The starting design was an antibody Fv, modelled with its heavy-chain loops against the strands and loops of coenzyme PQQ synthesis protein D (PqqD) from Bacillota.

Target sequence: MKIKEGYLVREIADCYIVVPVGERVIEFKGIMTLNDTGNFIWRCLTEDISYNQLLTSILDEYEIDEVTAKADLDDFIQSARESGVLEE

Starting design: VH: EVQLVESGGGVVQPGGSLRLSCVASGFTVSDYVMNWVRQAPGKGLEWVAFVIEEDGLRYYAESVRGRFTISRDDSKNTVFLQMDSLRPEDTAIYYCAKAFLLLKDDELTMTLDHWGQGTLVTVSS VL: QSALTQPASVSGSPGQSITISCTGTTSDPGPLRGVSWYQQHPGKAPKAIIFDVSERPSGISNRFSGSKFGNTASLTISGLQAEDEADYYCAASTKNLAQLFGGGTKVTVL

Predicted structure:
């Protein structure tokens, strides 16, 4: 799975905003805001990666247990699917 | 037709609290960045706060940070400003404004394209 | 002191053109990206008349034009009319999308 091409991430204050390339006016419905973990997951998904490889990357980057990492990853994947930004 | 209707202004003593509401019609609040801007009597415009998403980013002018809280209820198409620890310098007309974002040359900017008529907040003894 | 500097007032006669300047500080010399202009008549809410330096929202007369050179944006009102008598504010976004307003310019039609 990977993120579709045509999106940029911009840091605004304490948050990351996903914006579509080529659009001048941006509405937020269907556009993700990401926390620090979400930004890390987004960066991993710039190339094709399996769920288990991505989970391993999260566990290597953060001091969290596997249950928490799976929950965070599943939440991200669901949001990315609903926003239409995920290729599977 | 886009409309923004503010309410909840009034007279309050220093140290008091007020909650402003802004009911939107003609557009869906969840699609836009929503703002509060204030104008003290006879003075210019001062940006107060914006909110992106109901559970997302809230950002404040330094003059109000820690005292004011912006929020929104997307199911009611409504934006709020909770104002605590009010000071005489908070006396102003408070405008709710709808914004859109522009991406140009890898930079985001914001424009306040529709404004309500405002609600007056007076902080005095 | 406002982060954007505007003249306090500008006046002109009906039919003339006037220009209002808006200058950013030299400590932040980046371009005035996405500069907006707002018109406010007495007792009324502000109304956007220019965005992205020079773009007009739908319904705004082409008598209003915007431009930018270096760190100074300009609003020009051509064919000045009595209803143009109002306060005019420039605005720009910070990197965190906070809005910076100029101090405002009162336009008087003589």
């Amino acid at each position: 799975m990977k993120i579709k091409e045509g999106y940029l991430v911009r840091e605004i204050a304490d948050c990351y905003i996903v914006v579509p390339v080529g659009e001048r006016v941006i509405e937020f419905k269907g556009i993700m805001t990401l926390n620090d973990t979400g930004n890390f997951i987004w960066r991993c998904l710039t190339e094709d990666i399996s769920y288990n490889q991505l989970l391993t990357s999260i566990l290597d980057e953060y001091e969290i247990d596997e249950v928490t990492a799976k929950a965070d990853l599943d939440d991200f994947i669901q949001s990315a699917r609903e926003s239409g930004v995920l290729e599977e | 037709e886009v409309q923004l209707v503010e309410s909840g202004g009034g007279v309050v003593q220093p140290g008091g609290s007020l909650r402003l509401s802004c009911v939107a019609s003609g557009f869906t609040v969840s699609d836009y960045v929503m703002n509060w801007v204030r104008q003290a009597p006879g003075k210019g415009l001062e940006w107060v706060a914006f909110v992106i998403e109901e559970d997302g980013l809230r950002y404040y002018a330094e003059s109000v940070r820690g005292r004011f809280t912006i929020s929104r209820d997307d199911s009611k198409n409504t934006v709020f400003l909770q104002m605590d620890s009010l000071r005489p310098e908070d006396t102003a007309i408070y405008y709710c404004a709808k914004a859109f974002l522009l991406l140009k040359d890898d930079e985001l900017t914001m424009t306040l394209d529709h404004w309500g008529q405002g609600t007056l907040v007076t902080v005095s003894s | 002191q406002s982060a954007l500097t505007q003249p306090a007032s500008v006046s002109g006669s009906p039919g003339q053109s006037i220009t209002i300047s808006c200058t950013g500080t030299t400590s932040d010399p980046g371009p005035l990206r996405g500069v907006s202009w707002y018109q406010q008549h007495p007792g009324k809410a502000p109304k956007a008349i220019i965005f992205d330096v020079s773009e007009r929202p739908s319904g705004i007369s082409n008598r209003f034009s915007g431009s930018k050179f270096g760190n100074t944006a300009s609003l020009t009102i051509s064919g000045l009319q009595a209803e143009d008598e109002a306060d005019y504010y420039c605005a720009a976004s910070t990197k965190n999308l906070a809005q910076l307003f100029g101090g405002g310019t009162k336009v008087t039609v003589l």

Antibody residues carry H: or L: and are numbered sequentially along each chain; unprefixed residues are the target's. All structures were computed, and every outcome reflects how a prediction rated the interface, with nothing measured.

From CDR-H3, H:Phe100 lay against Val25, H:Leu102 against Arg24 and H:Leu108 against Ile12 and Val19, while H:Asp106 formed a salt bridge with Arg10. CDR-H2 covered Ile12, Ala13, Cys15, Ile17 and Thr33. In CDR-H1, H:Tyr32 hydrogen-bonded to Glu27, with H:Asp31 near that like charge. L:Asp52 paired with Arg24, and CDR-L3 met Ile12 and Ala13.

The first mutant, H:Ser30 to Lys, H:Leu57 to Trp and H:Leu102 to Tyr, was disfavored by the calculation. The lysine only grazed Ile31, the tryptophan lost Ile12, and the tyrosine left Arg24 for Pro20 and Val25. The antibody shifted, giving up the hydrogen bond from L:Asn96 to the Ala13 backbone.

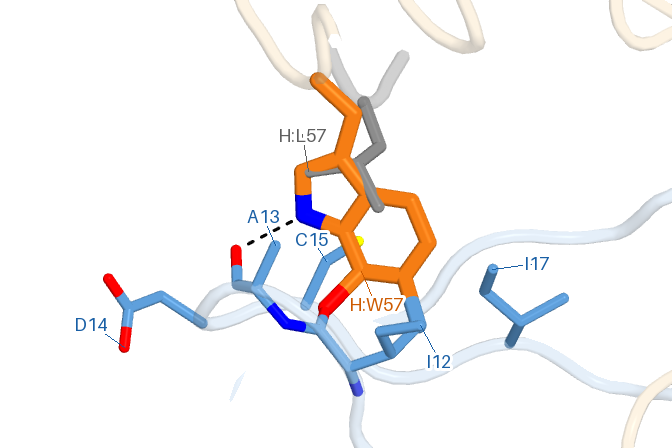
H:Leu57 to Trp beside Ile12, Ala13 and Cys15, with the old side chain gray, the new one orange and the target blue. These views use one predicted model apiece and draw its polar contacts as dashes; the text follows the consensus of the predictions, so the two can differ.

H:Tyr32 to Leu, H:Leu57 to Trp and H:Leu103 to Gln were predicted to destabilize the complex greatly. The glutamine found backbone hydrogen bonds around Pro20, Gly22 and Arg24. However, position 32 lost Glu27, the tryptophan lost Ala13, and H:Asp105 approached Glu23, a possible source of repulsion.

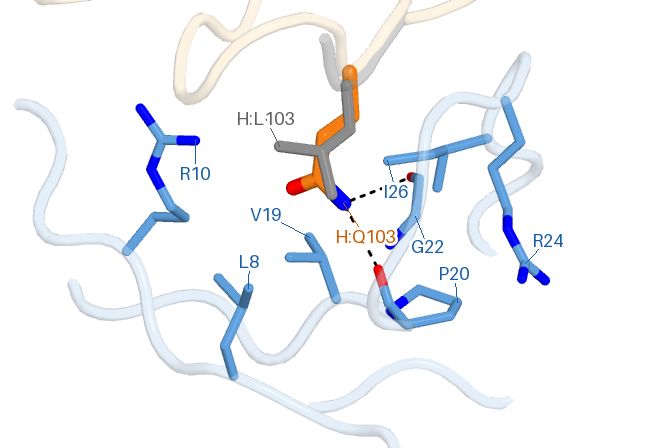
H:Leu103 to Gln among Val19, Pro20, Gly22 and Arg24.

H:Val33 to Pro with H:Leu101 to Ala was favored, and became the best design so far. Neither old residue had gripped the target, but both new ones met Phe28, and the alanine made a main-chain hydrogen bond with Ile26. H:Leu103 and H:Leu108 also closed on Ile26, although the Arg10 salt bridge went. Compact side chains probably let this hydrophobic surface come closer.

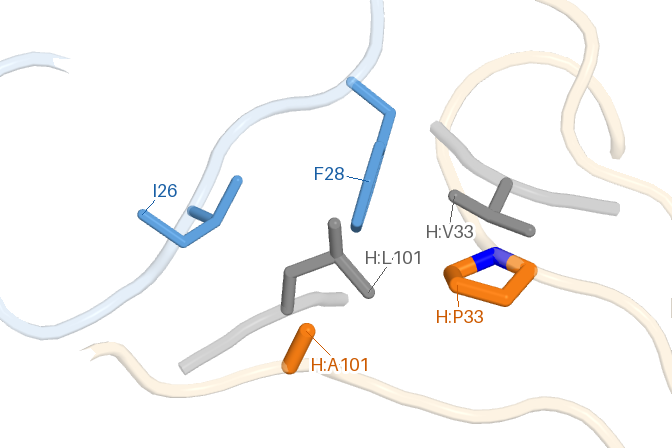
H:Leu101 to Ala and H:Val33 to Pro with Ile26 and Phe28.

On that background, the calculation strongly disfavored H:Asp31 to Ile with H:Leu102 to Trp. The aspartate had rested against Lys29, and the leucine against Arg24 and Val25. The mutant could not be placed reliably, so contacts offered no explanation.

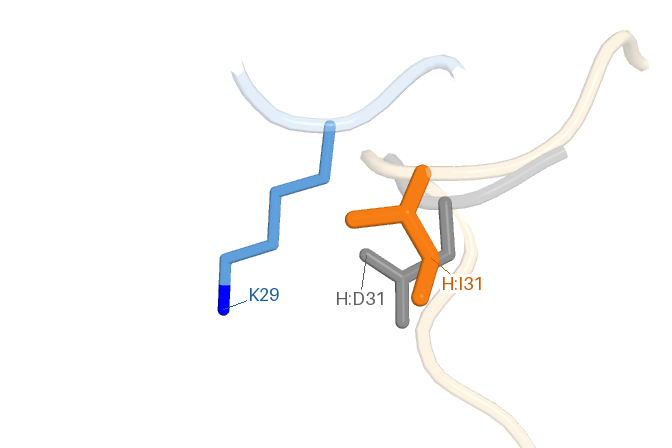
H:Asp31 to Ile near Lys29, with the mutant laid onto the earlier pose.

H:Asp31 to Ser, H:Glu54 to Pro and H:Leu103 to Ala were predicted to destabilize the complex. The serine bonded to Phe28 through its backbone, and the proline reached Ile17 and Thr33. Alanine, though, lost the leucine's hold on Val19 and Ile26 and its main-chain bond to Arg24, perhaps leaving a hollow. The L:Asp52 salt bridge also disappeared.

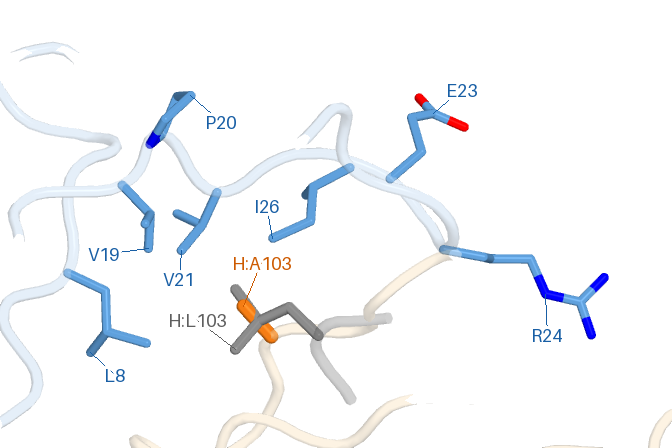
H:Leu103 to Ala near Leu8, Val19, Arg24 and Ile26.

Combining H:Ile52 to Leu, H:Leu102 to Tyr and L:Glu55 to Lys left the prediction essentially unchanged. Leucine kept the Phe28 contact, tyrosine only skimmed Arg24 and Ile26, and lysine gave up the glutamate's salt bridge to Arg24. New contacts from H:Phe100 to Val25 and H:Leu108 to Ile12 may have compensated.

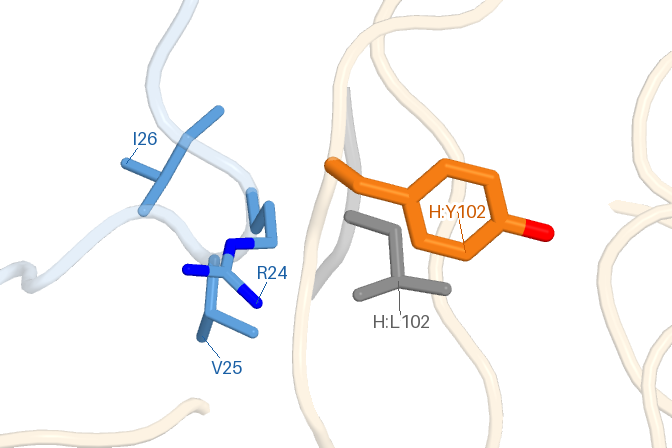
H:Leu102 to Tyr beside Arg24, Val25 and Ile26.

H:Phe50 to Pro, H:Arg58 to Ile and H:Leu103 to Ile were heavily disfavored, and no dependable pose emerged. Of the old residues, only H:Leu103 had made substantial contact, at Val19, Arg24 and Ile26. Branching there might fit poorly, or proline might distort the strand leading into CDR-H2.

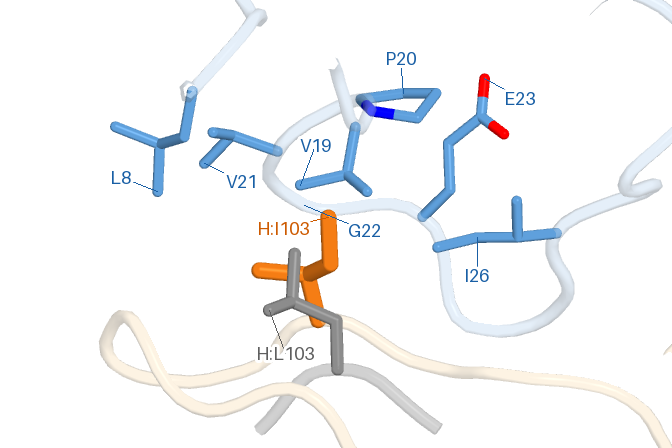
H:Leu103 to Ile among Leu8, Val19 and Ile26.

The calculation also disfavored H:Asp31 to Met, H:Glu54 to Phe and H:Ala101 to Leu. Methionine stayed against Lys29, and phenylalanine found no partner. Leucine kept the main-chain bond and lay against Ile26 and Phe28, but H:Leu108 lost Ile26, suggesting competition for space.

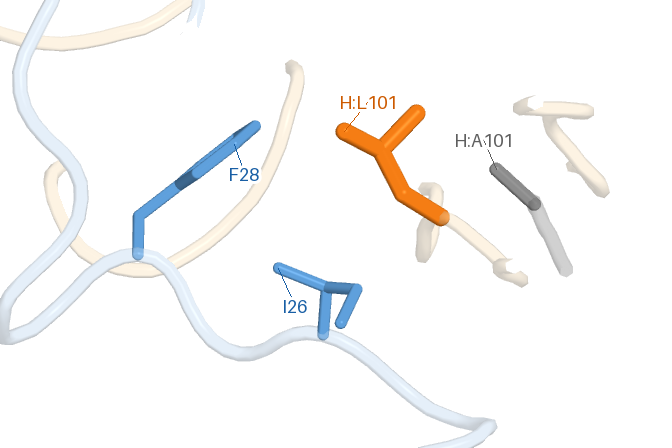
H:Ala101 to Leu against Ile26 and Phe28.

H:Glu53 to Gln with L:Glu55 to Asp was neutral in the calculation and was not kept. The previously idle position 53 gained a hydrogen bond to the Ile31 backbone, and the shorter light-chain acid still reached Arg24.

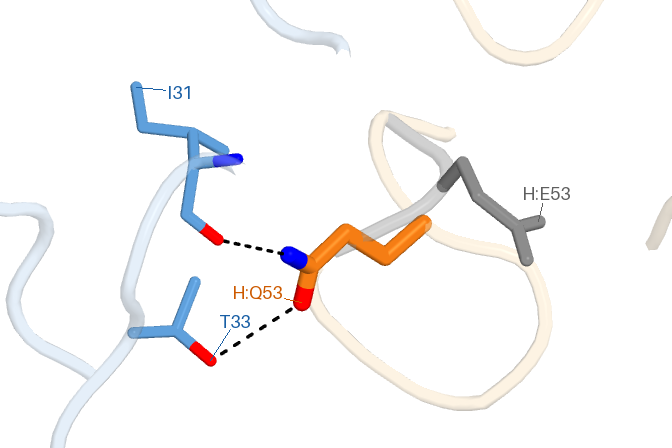
H:Glu53 to Gln near Ile31 and Thr33.

A large predicted destabilization followed H:Glu54 to Ile with H:Leu108 to Tyr. Isoleucine newly touched Ile17, Phe28, Ile31 and Thr33, tyrosine exchanged Ile17 for Ile12, and salt bridges formed to Lys29 and Arg10. These apparently useful contacts did not explain the result.

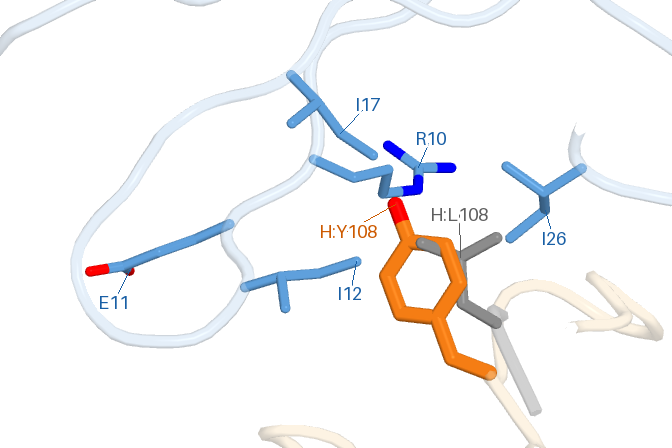
H:Leu108 to Tyr among Arg10, Ile12, Ile17 and Ile26.

H:Ile52 to Pro, H:Asp106 to Ser and L:Leu97 to Tyr were strongly disfavored. The old residues had covered Phe28, Leu8 and Ile12, respectively. With the mutant's placement uncertain, no single change could be blamed.

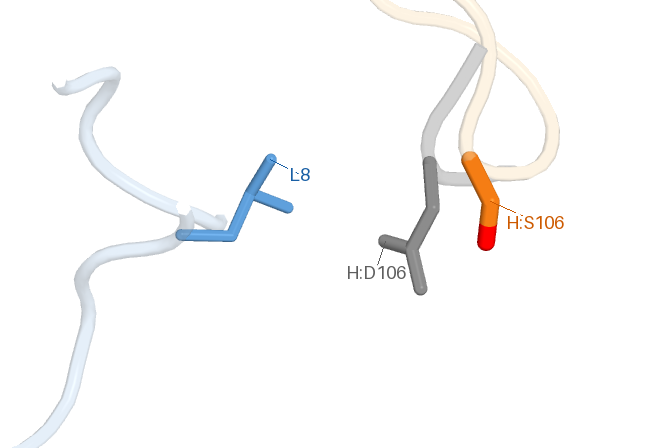
H:Asp106 to Ser near Leu8, with the mutant superposed on the earlier pose.

H:Leu57 to Asp, H:Arg58 to Phe and L:Leu97 to Asn were likewise predicted to be very destabilizing, leaving no trustworthy pose. Both leucines had touched Ile12, and H:Leu57 also Cys15, so polar replacements plausibly stripped that patch of its hydrophobic cover.

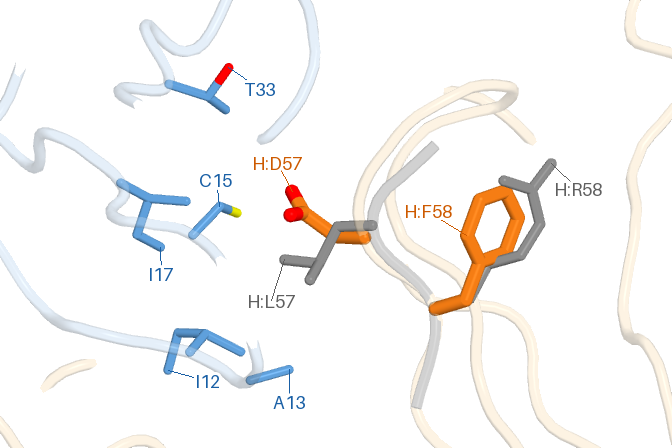
H:Leu57 to Asp and H:Arg58 to Phe near Ile12, Ala13 and Cys15, laid onto the earlier pose.

H:Pro33 to Ala with H:Glu54 to Asp made little predicted difference. Alanine still met Phe28, and position 54 remained clear of the target. The proline ring was apparently dispensable if its replacement was small.

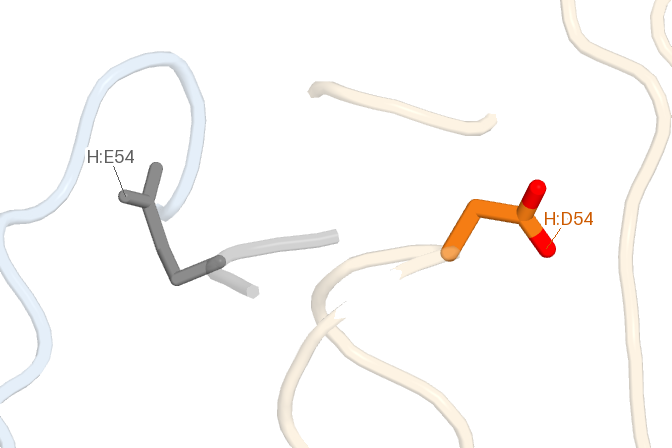
H:Glu54 to Asp, with the old binder laid onto the new pose and no target residue close enough to draw.

H:Pro33 to Trp with H:Glu54 to Leu was disfavored. The leucine made no lasting contact, and the tryptophan met Ile17 in place of Phe28. H:Ile52 also lost Phe28, and H:Ala101 its bond to Ile26, as though the indole had wedged the surfaces apart.

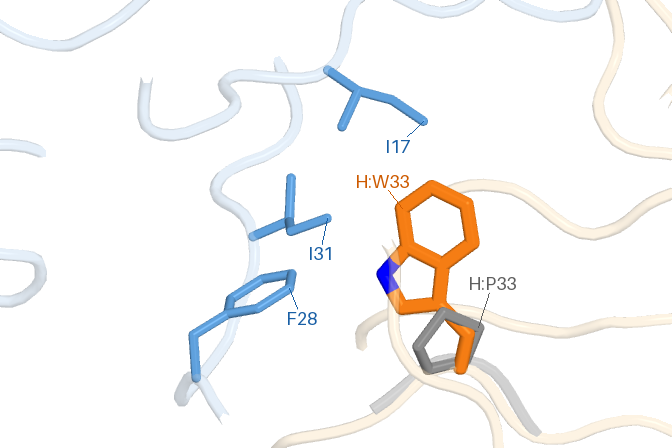
H:Pro33 to Trp near Ile17, Phe28 and Ile31, with the old binder laid onto the new pose.

H:Glu53 to Gln, H:Arg58 to Trp and L:Glu55 to Asp were predicted to stabilize the complex, and all were carried forward. The aspartate kept the Arg24 bridge and the glutamine made only glancing contacts, while H:Ala101 gained packing against Ile26 and H:Leu108 against Ile12. Since the other two changes had been neutral together, the tryptophan appeared to make the difference in this setting. Like the arginine, it merely brushed Ala13, so its effect was probably indirect.

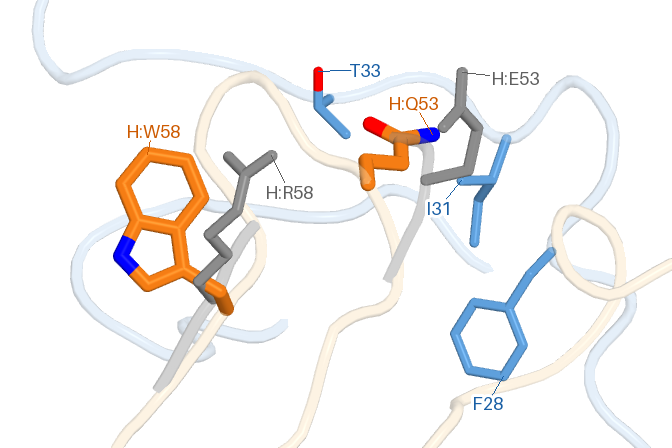
H:Glu53 to Gln and H:Arg58 to Trp, with Phe28, Ile31 and Thr33.

Against this new best design so far, H:Asp31 to Asn, H:Ile52 to Arg and L:Leu97 to Met were sharply disfavored. Their predecessors had touched Lys29, Phe28 and Ile12. A charge beside Phe28 could be costly, but the pose was too uncertain to tell.

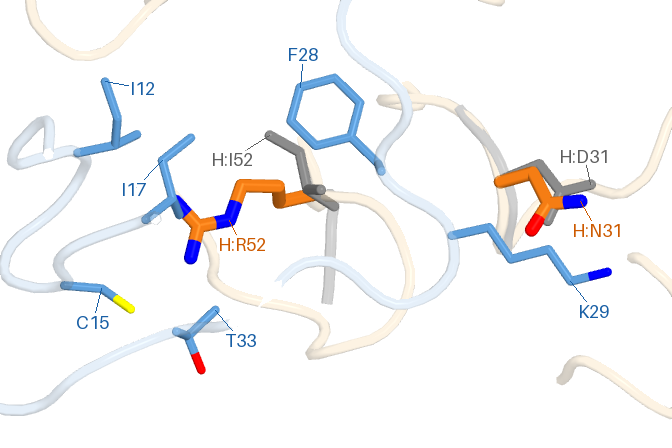
H:Ile52 to Arg and H:Asp31 to Asn near Phe28 and Lys29, laid onto the earlier pose.

H:Asp55 to Asn with H:Ala101 to Leu was predicted to destabilize the complex. Position 55 stayed away from the target. The leucine kept Phe28 and the main-chain bond, but neither it nor H:Leu108 now nestled against Ile26, again suggesting crowding.

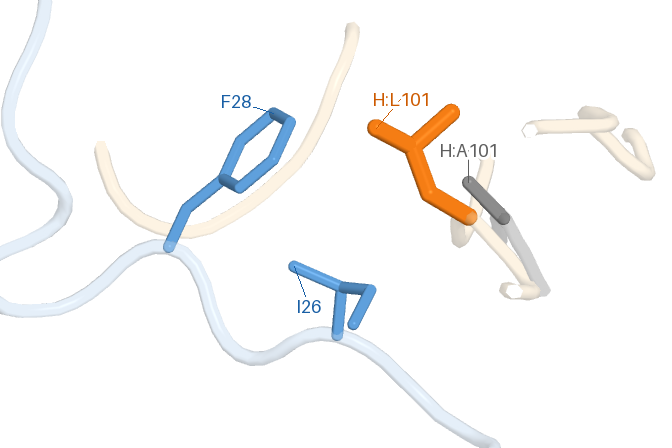
H:Ala101 to Leu beside Ile26 and Phe28.

H:Gly56 to Arg with L:Asn96 to Asp was neither favored nor disfavored. Arginine reached Cys15 and hydrogen-bonded to Thr33, while aspartate preserved the bond to the Ala13 backbone. The added contacts brought no predicted benefit, and the changes were dropped.

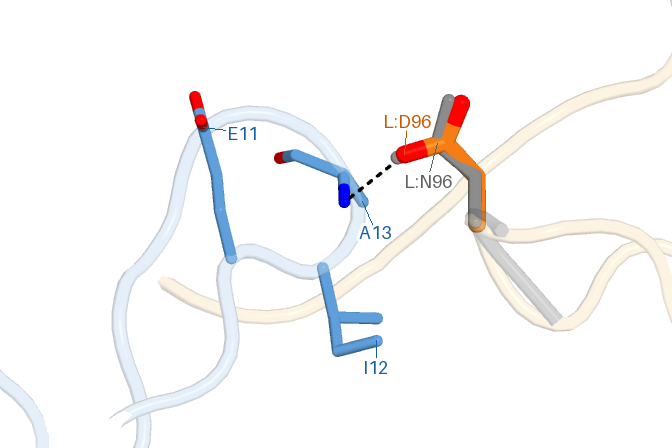
L:Asn96 to Asp near Glu11, Ile12 and Ala13.

The best design overall carried H:Val33 to Pro, H:Glu53 to Gln, H:Arg58 to Trp, H:Leu101 to Ala and L:Glu55 to Asp. It was favored over the start, with moderate confidence in its predicted interface.

Final design: VH: EVQLVESGGGVVQPGGSLRLSCVASGFTVSDYPMNWVRQAPGKGLEWVAFVIQEDGLWYYAESVRGRFTISRDDSKNTVFLQMDSLRPEDTAIYYCAKAFALLKDDELTMTLDHWGQGTLVTVSS VL: QSALTQPASVSGSPGQSITISCTGTTSDPGPLRGVSWYQQHPGKAPKAIIFDVSDRPSGISNRFSGSKFGNTASLTISGLQAEDEADYYCAASTKNLAQLFGGGTKVTVL

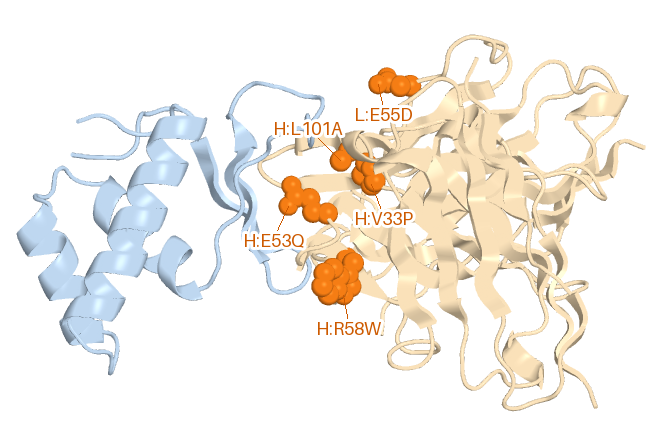
The final complex, target pale blue and binder pale orange, with changed side chains as orange spheres.

For this target, the predictions favored a close hydrophobic fit around Ile26 and Phe28. That meant proline or alanine at H:33, isoleucine or leucine at H:52, and alanine at H:101, whose backbone bonded to Ile26. Leucines at H:103 and H:108 covered the surface from Leu8 and Val19 across to Ile17, and those at H:57 and L:97 covered Ile12. Tryptophan at H:58 seemed to help indirectly. At the rim, light-chain acids paired with Arg24, though the one at L:55 appeared expendable, and L:96 took asparagine or aspartate for the Ala13 backbone.

The predictions argued against bulk at H:33 and H:101, proline or charge at H:52, and replacing the leucines at H:57, H:103, H:108 or L:97, although those changes always came with others. Extra peripheral hydrogen bonds and salt bridges were not enough by themselves to improve the predicted binding.